# A helical minibinder against a DUF5082 protein

The site on this DUF5082 domain-containing protein from Bacillaceae posed a problem of mixed chemistry. Its helices displayed a long stretch of aliphatic and aromatic side chains, bordered by lysines, arginines and carboxylates. Covering such a surface removes water from both kinds of group, which is favorable for the hydrocarbons and costly for any charge left without a partner.

Target sequence: MKDQDYLIDQLYSDISIISDQMHQNREKLARLKRSHQNITDKKEEFPSNKRLIDEPQLTSSVWAGKHSNKFLDIRNDIETAYFRIESHDIERLLENIEEKISYFEAVNQTLTNSISSKREIISQFRSS

Starting binder: SSLASLLRPFLRAIYRFVSGSESDEERRRTVRKIFKSFLYLFLFSDNDDDDDEEIRRMFRSLLN

The two are predicted to dock like this:
């Protein structure tokens, strides 16, 4: 009798702790999904704007002599950085976010199953 | 696009800065770093202070 009541109280306490963890995980998921969408929207602006790197107009004096080679080196550095971010860094970032989303979704499914199992045990105790 | 409206004046300023003096290896490295930081700031520009700690860590890692 007292041992059964103690066990039921433990199960309710477990359910409460698990429910709080699931709530925190849902808040994390909401932030991750929002960040994923925001970054995806920003990513989509990159392909059409690559041409702007070549468009700034400079005086003809910049194109004459030693300084034009140094200018072209810097423009090449900028093009390379833009391409790497567009084609590699953003995709790695989004993949990392997707992996974290999948992780928390799987954890919450397991926590849901645990709560259901504990509630069934409580029901079995109370019906006996 | 919001990237175009930010990128044009940024590139104009960088190219004017470079054309006004000789560029060297240290200046090239500085320009690359500033440009990368600008693009990463744009990429995360709609994320706020309530973002997940892991997102903030990812952003800081890209800036370094």

The binder had 64 residues and three helices. Helix 1 ran from the target's Glu45 past Leu52 to Ile74, helix 2 crossed the middle of the site over Ile78, Phe46 and Ile39, and helix 3 lay against Leu32 and Ile97. A script chose the edits, always making several at once on the best design so far, the incumbent, so no outcome could be assigned to one edit alone. All structures and binding outcomes here were computed, and none was measured.

## The ends and middle of the site

The first mutant carried S2Y, S45E, I55T and M58R, and predicted binding worsened sharply. In binder helix 3, Ile55 and Met58 had together covered the target's Leu32, Leu93 and Ile97. Threonine made no lasting contact and arginine only grazed the surface, suggesting a loss of nonpolar burial. The tyrosine in helix 1 also gave up hydrogen bonds to target Glu45, although the new loop glutamate paired with target Lys42.

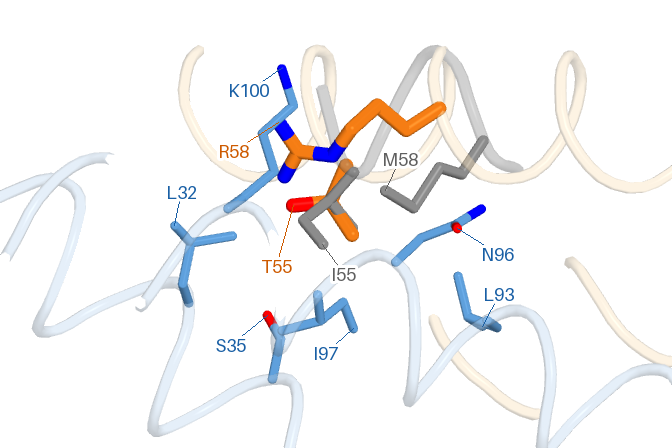
M58R and I55T near target Leu32, Leu93 and Ile97, with old side chains in gray, new ones in orange and target residues in blue. The close-ups each come from a single predicted structure, whose polar contacts are dashed; only those that persist from model to model count as bonds in the text.

The combination A4Y, E22T, L39F and L43Y appeared highly detrimental to modelled binding. Both new rings in helix 2 kept the leucines' partners, including target Phe46 and Ile39, and reached Glu86 as well. The binder shifted, however, and lost N-terminal hydrogen bonds to target Glu45 and Asn49. The rings may have been too bulky for the original seating.

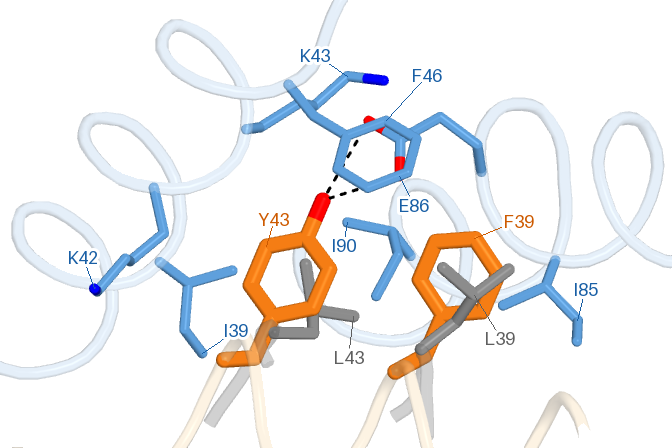
L43Y and L39F among target Ile39, Lys42, Phe46, Ile85 and Glu86.

Under S2R, L11Y, R32L and E54N, predicted affinity went down steeply. The edits in helices 2 and 3 removed salt bridges to target Asp77 and Lys100, while binder Arg2 brought a positive charge near target Lys42. In helix 1, Tyr11 reached target Pro56 but lost the leucine's contact with Ile78. Any of these could have contributed.

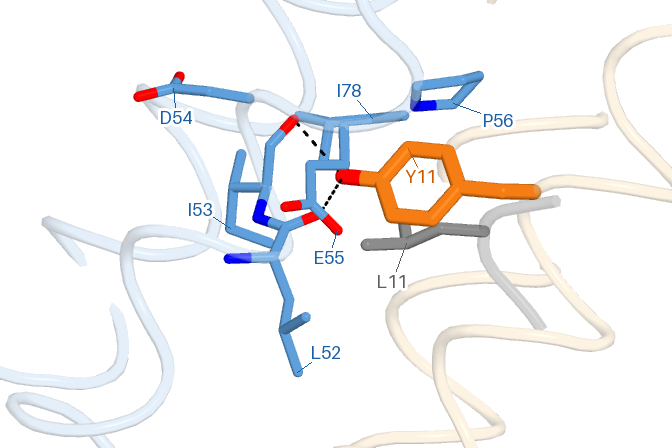
L11Y beside target Leu52, Ile53, Pro56 and Ile78.

Against the incumbent, the mutant with L11R, F35Y, D51L and E54Y ranked far lower for predicted binding. It could not be placed reliably, leaving only the old contacts to reason from. Binder Leu11 and Phe35 had converged on target Ile78 from helices 1 and 2, and a charge and a hydroxyl plausibly suited that greasy patch poorly.

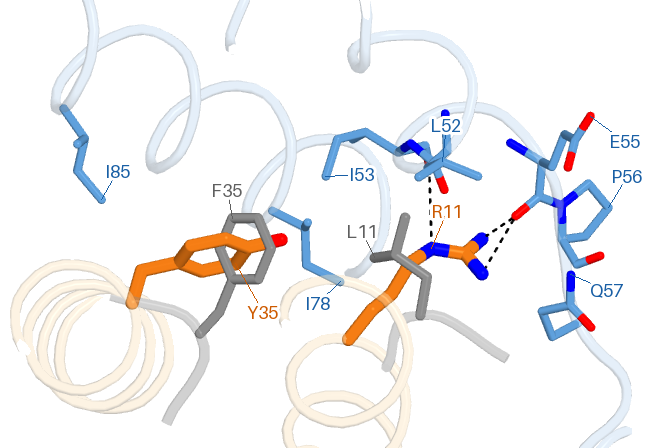
L11R and F35Y with target Leu52, Ile53, Ile78 and Ile85.

With S1K, L11Y and L43M, the binder's affinity was expected to fall a long way. Again the docking was uncertain. The edits removed the terminal serine that had hydrogen-bonded to target Glu45 and Asn49, along with leucines that had rested on target Ile53 and Ile39. Methionine is a mild substitute for leucine, but its effect was inseparable from the others.

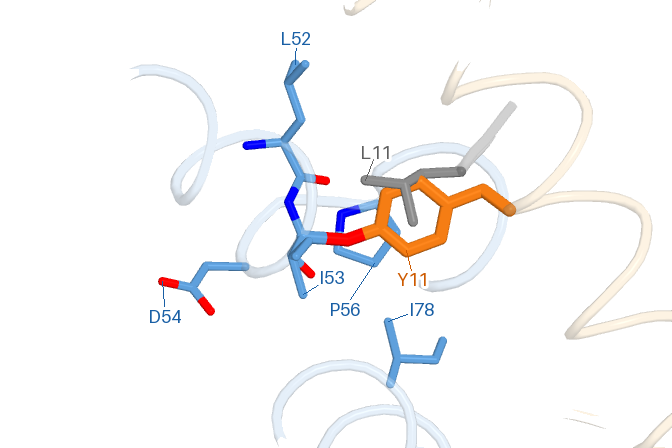
L11Y with target Leu52, Ile53 and Ile78.

## Around the target's Phe46 and Tyr82

Next came L3A, A4S, E22D and D46E, and computed binding worsened greatly. At the start of helix 1, Leu3 had lain against target Glu45, Phe46 and Asn49, and alanine seemed too short to fill that space. The binder moved and lost its N-terminal hydrogen bonds to target Glu45, though its loop Glu46 preserved the salt bridge to target Lys42.

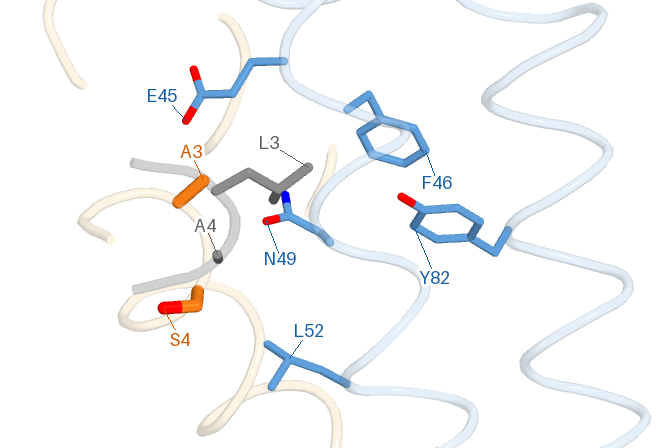
L3A and A4S near target Glu45, Phe46, Asn49 and Leu52.

The set L3F, K36Y and L63F appeared beneficial to predicted binding, and this mutant became the incumbent. Binder Phe3 retained the leucine's packing partners and added target Leu52 and Tyr82. On helix 2, Tyr36 exchanged the lysine's contact with target Ala81 for Ile85 and a hydrogen bond to Asp89. On helix 3, Phe63 met that same aspartate, where leucine had made no stable contact. The binder shifted and shed N-terminal hydrogen bonds here too, so these were apparently dispensable, perhaps offset by the broader packing.

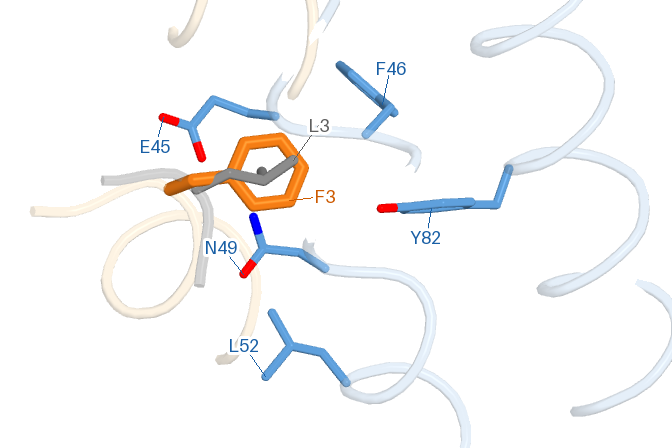
L3F among target Glu45, Phe46, Asn49, Leu52 and Tyr82.

Under R32Q, F35M, D51E and I55A, modelled affinity went up, and all four edits were carried forward into a new incumbent. In the shifted pose, Arg32 of helix 2 had sat near target Arg84, so glutamine probably relieved a repulsion. Binder Met35 kept target Ala81, Tyr82 and Ile85 but let go of Ile78. In helix 3, Glu51 maintained a salt bridge to target Arg34, while Ala55 gave up packing on target Leu32 and Ile97. Binder Glu54 now met that leucine, hinting that the smaller side chain let the helix settle differently.

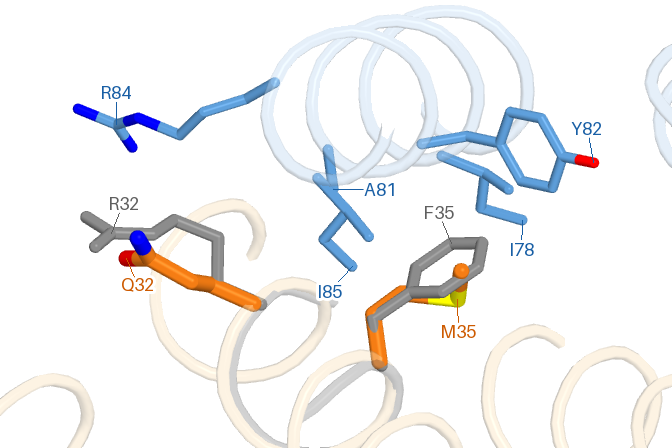
F35M and R32Q beside target Ile78, Ala81, Tyr82, Arg84 and Ile85.

Compared with this incumbent, the mutant with S21A, F38W and F63Y ranked about equally for predicted binding and was not kept. Tryptophan on helix 2 lay against target Phe46 as phenylalanine had, and the loop alanine stayed peripheral. Binder Tyr63 added a hydrogen bond to the backbone of target Asp89, but contacts lost elsewhere may have cancelled any gain.

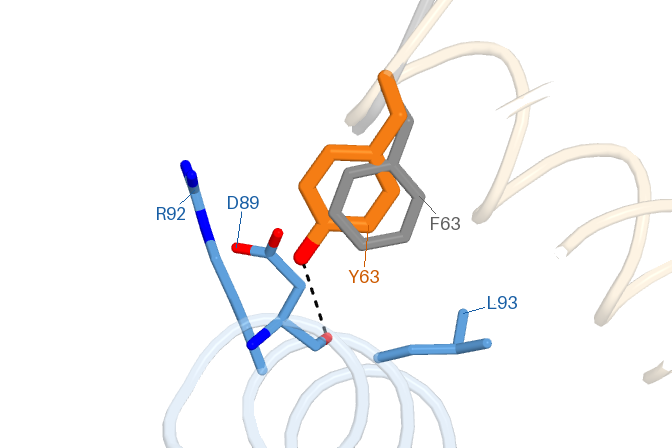
F63Y beside target Asp89, Arg92 and Leu93.

When the binder carried S19V, F38Y and A55L, its expected affinity fell. Leucine restored helix 3 packing on target Ser35 and Ile97, and the tyrosine hydrogen-bonded to target Asn49. Meanwhile binder Phe3 lost target Leu52 and Tyr82, and binder Met35 lost target Ile85. The local gains seemed to come at the expense of the fit farther along.

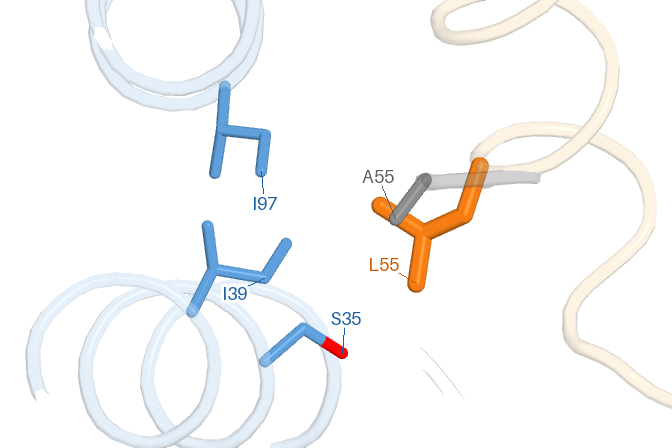
A55L facing target Ser35, Ile39 and Ile97.

## The charged border and the packing beside it

For R27F, Y36V and F44R, predicted binding worsened severely. No dependable complex emerged. All three positions lay on helix 2, where Arg27 had paired with target Asp77, Tyr36 had hydrogen-bonded to target Asp89, and Phe44 had covered target Ile39. The helix presumably lost support along its whole length.

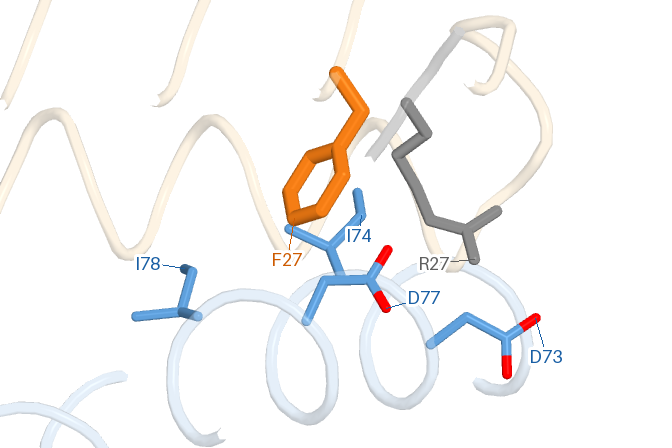
R27F, laid onto the earlier design's pose, near target Asp73, Ile74, Asp77 and Ile78.

Together, F3M, E51D and M58I appeared inconsequential for computed binding, and the incumbent stayed. Binder Met3 reached all of the phenylalanine's partners except target Leu52, suggesting that size and nonpolar character mattered more there than aromaticity. In helix 3, aspartate kept the salt bridge to target Arg34, and isoleucine still covered target Asn96 and Ile97.

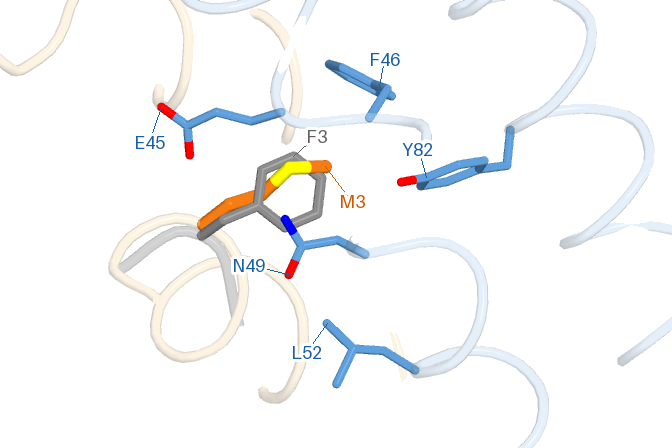
F3M among target Glu45, Phe46, Asn49, Leu52 and Tyr82.

Under I14R, Q32F and D46S, predicted affinity went down. In helix 1, Ile14 had touched target Ile78, whereas arginine lay along Phe71 and Ile74. The loop serine could not replace the salt bridge to target Lys42, and binder Phe3 lost much of its packing. New contacts from the phenylalanine to target Thr80, Ala81 and Arg84 evidently did not compensate.

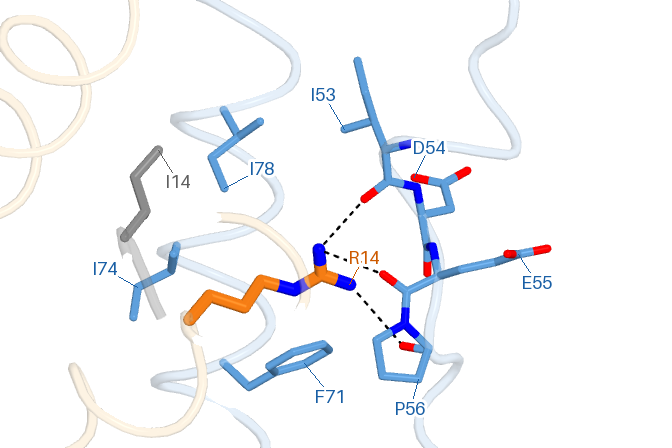
I14R, with the old binder laid onto the new pose, near target Phe71, Ile74 and Ile78.

The mutant with L11I, Q32E, F42L and F63R ranked roughly level with the incumbent for modelled binding and did not replace it. Binder Ile11 stayed on nonpolar ground, touching target Ile53 in place of Ile78, and Leu42 on helix 2 still met target Lys42 and Phe46. The glutamate formed a salt bridge with target Arg84, while the arginine lost contact with target Asp89. Gains and losses may have balanced.

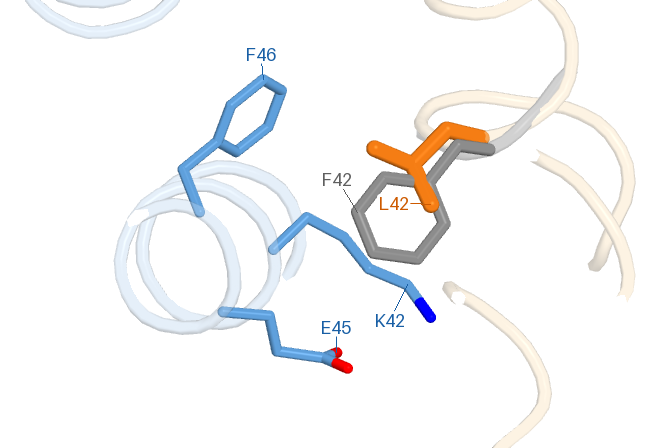
F42L against target Lys42, Glu45 and Phe46.

With S1L, F3Y, M35P and F59Y, affinity was expected to drop substantially. Proline, which lacks the amide hydrogen needed within a helix, probably distorted helix 2, and it kept only target Ala81 of the methionine's partners. Binder Tyr3 held target Phe46 and Tyr82 but lost Glu45, Asn49 and Leu52. The tyrosine in helix 3 simply retained target Leu93.

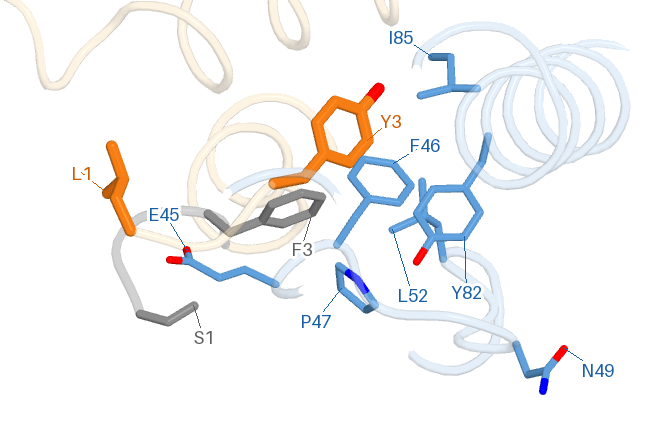
F3Y and S1L near target Glu45, Phe46, Asn49, Leu52 and Tyr82.

In the case of S1A, R8Y and R28A, predicted binding held, leaving the incumbent in place. Two salt bridges disappeared, one from helix 1 to target Glu55 and one from helix 2 to target Asp77, and the replacements scarcely reached the target. Such pairs often contribute little when water competes for them, which may have been true here.

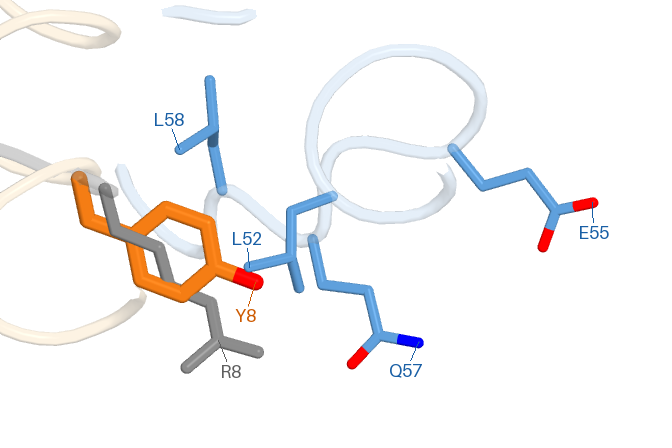
R8Y near target Leu52, Glu55, Gln57 and Leu58.

## The surface beneath binder helix 2

The edits L7D, R27Y, L39A and F44L appeared very damaging to modelled binding. The binder had no well-defined placement. In helix 1, a carboxylate replaced a leucine that had covered target Leu52. In helix 2, the charge of Arg27 was gone, and Leu39, which had spanned target Phe46, Ile85 and Ile90, was cut to a methyl group. Each was a plausible cost.

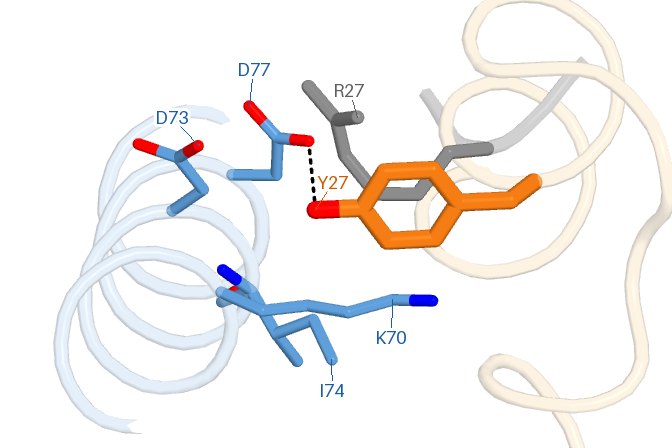
R27Y with target Lys70, Asp73, Ile74 and Asp77.

Under R8N, L43K and E54F, computed affinity went down heavily, and the mutant's position on the target was unresolved. Binder Arg8 had already seemed expendable, which directed suspicion elsewhere. Binder Leu43 had lain on target Ile39 and Lys42, where lysine would face both a hydrocarbon and a like charge. The new ring on helix 3, at the position that had touched target Leu32, could also have interfered.

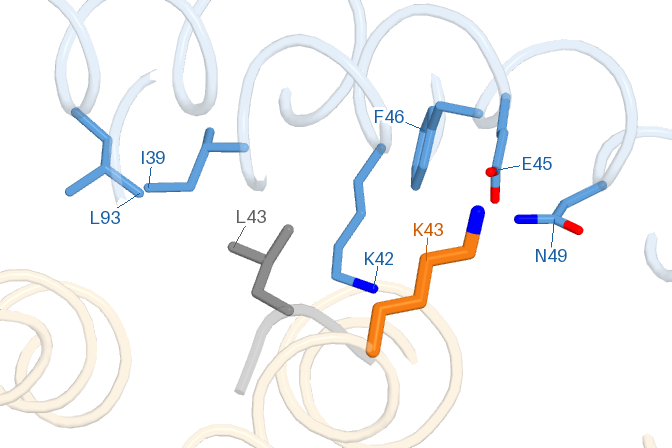
L43K with target Ile39, Lys42, Glu45 and Phe46.

Set against the incumbent, the mutant with L39E, D52A and L62F ranked lower for predicted binding. Binder Glu39 kept target Ile85 but lost Phe46 and Ile90 and came near Asp89, probably trading burial for repulsion. In helix 3, alanine removed a hydrogen bond to target Ser35, and phenylalanine exchanged target Leu93 and Asn96 for Asp89.

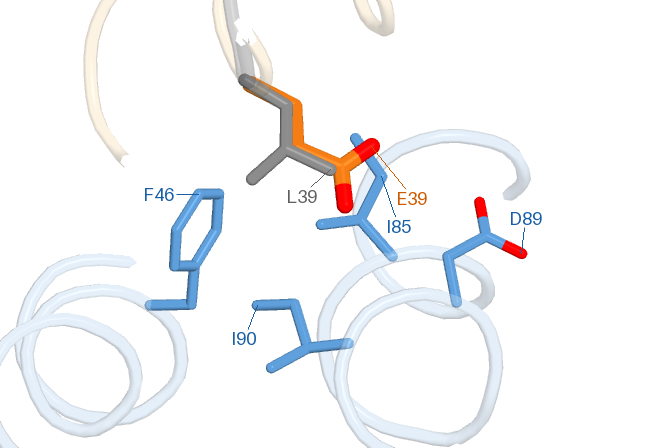
L39E among target Phe46, Ile85, Asp89 and Ile90.

## The interface as a whole

The best design combined L3F, K36Y and L63F with R32Q, F35M, D51E and I55A. It ranked far above the start for predicted binding, and its interface was modelled with confidence.

Final binder: SSFASLLRPFLRAIYRFVSGSESDEERRRTVQKIMYSFLYLFLFSDNDDDEDEEARRMFRSLFN

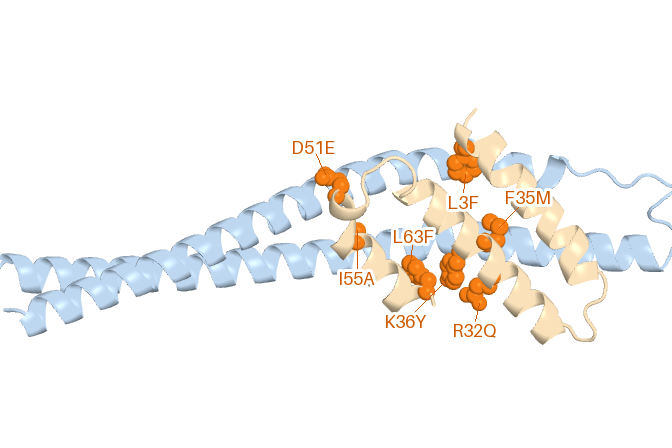
The final complex, with the target in pale blue, the binder in pale orange and side chains that differ from the start as orange spheres.

The predictions favored a well-fitted nonpolar face along binder helices 1 and 2, although every preference was inferred from grouped edits. Position 3 suited phenylalanine or methionine against target Phe46 and Tyr82, and position 11 suited leucine or isoleucine. Binder Leu39, Leu43 and Phe44 were best left over target Phe46, Ile85 and Ile39, since every mutant that altered them fared worse. The best design also placed methionine at 35, tyrosine at 36 toward target Ile85 and Asp89, and a small alanine at 55, with nonpolar residues at 58, 59 and 62 covering target Leu93 and Ile97.

Along the border, the predictions favored keeping binder Arg27 opposite target Asp77, an acid at binder position 46 opposite target Lys42, and glutamine or glutamate at binder position 32 beside target Arg84. The salt bridges from binder Arg8 and Arg28 seemed optional. The changes to avoid were charges at binder positions 7, 11, 14, 39, 43 and 44, aromatic rings in place of the leucines at 11, 39 and 43, and proline within helix 2.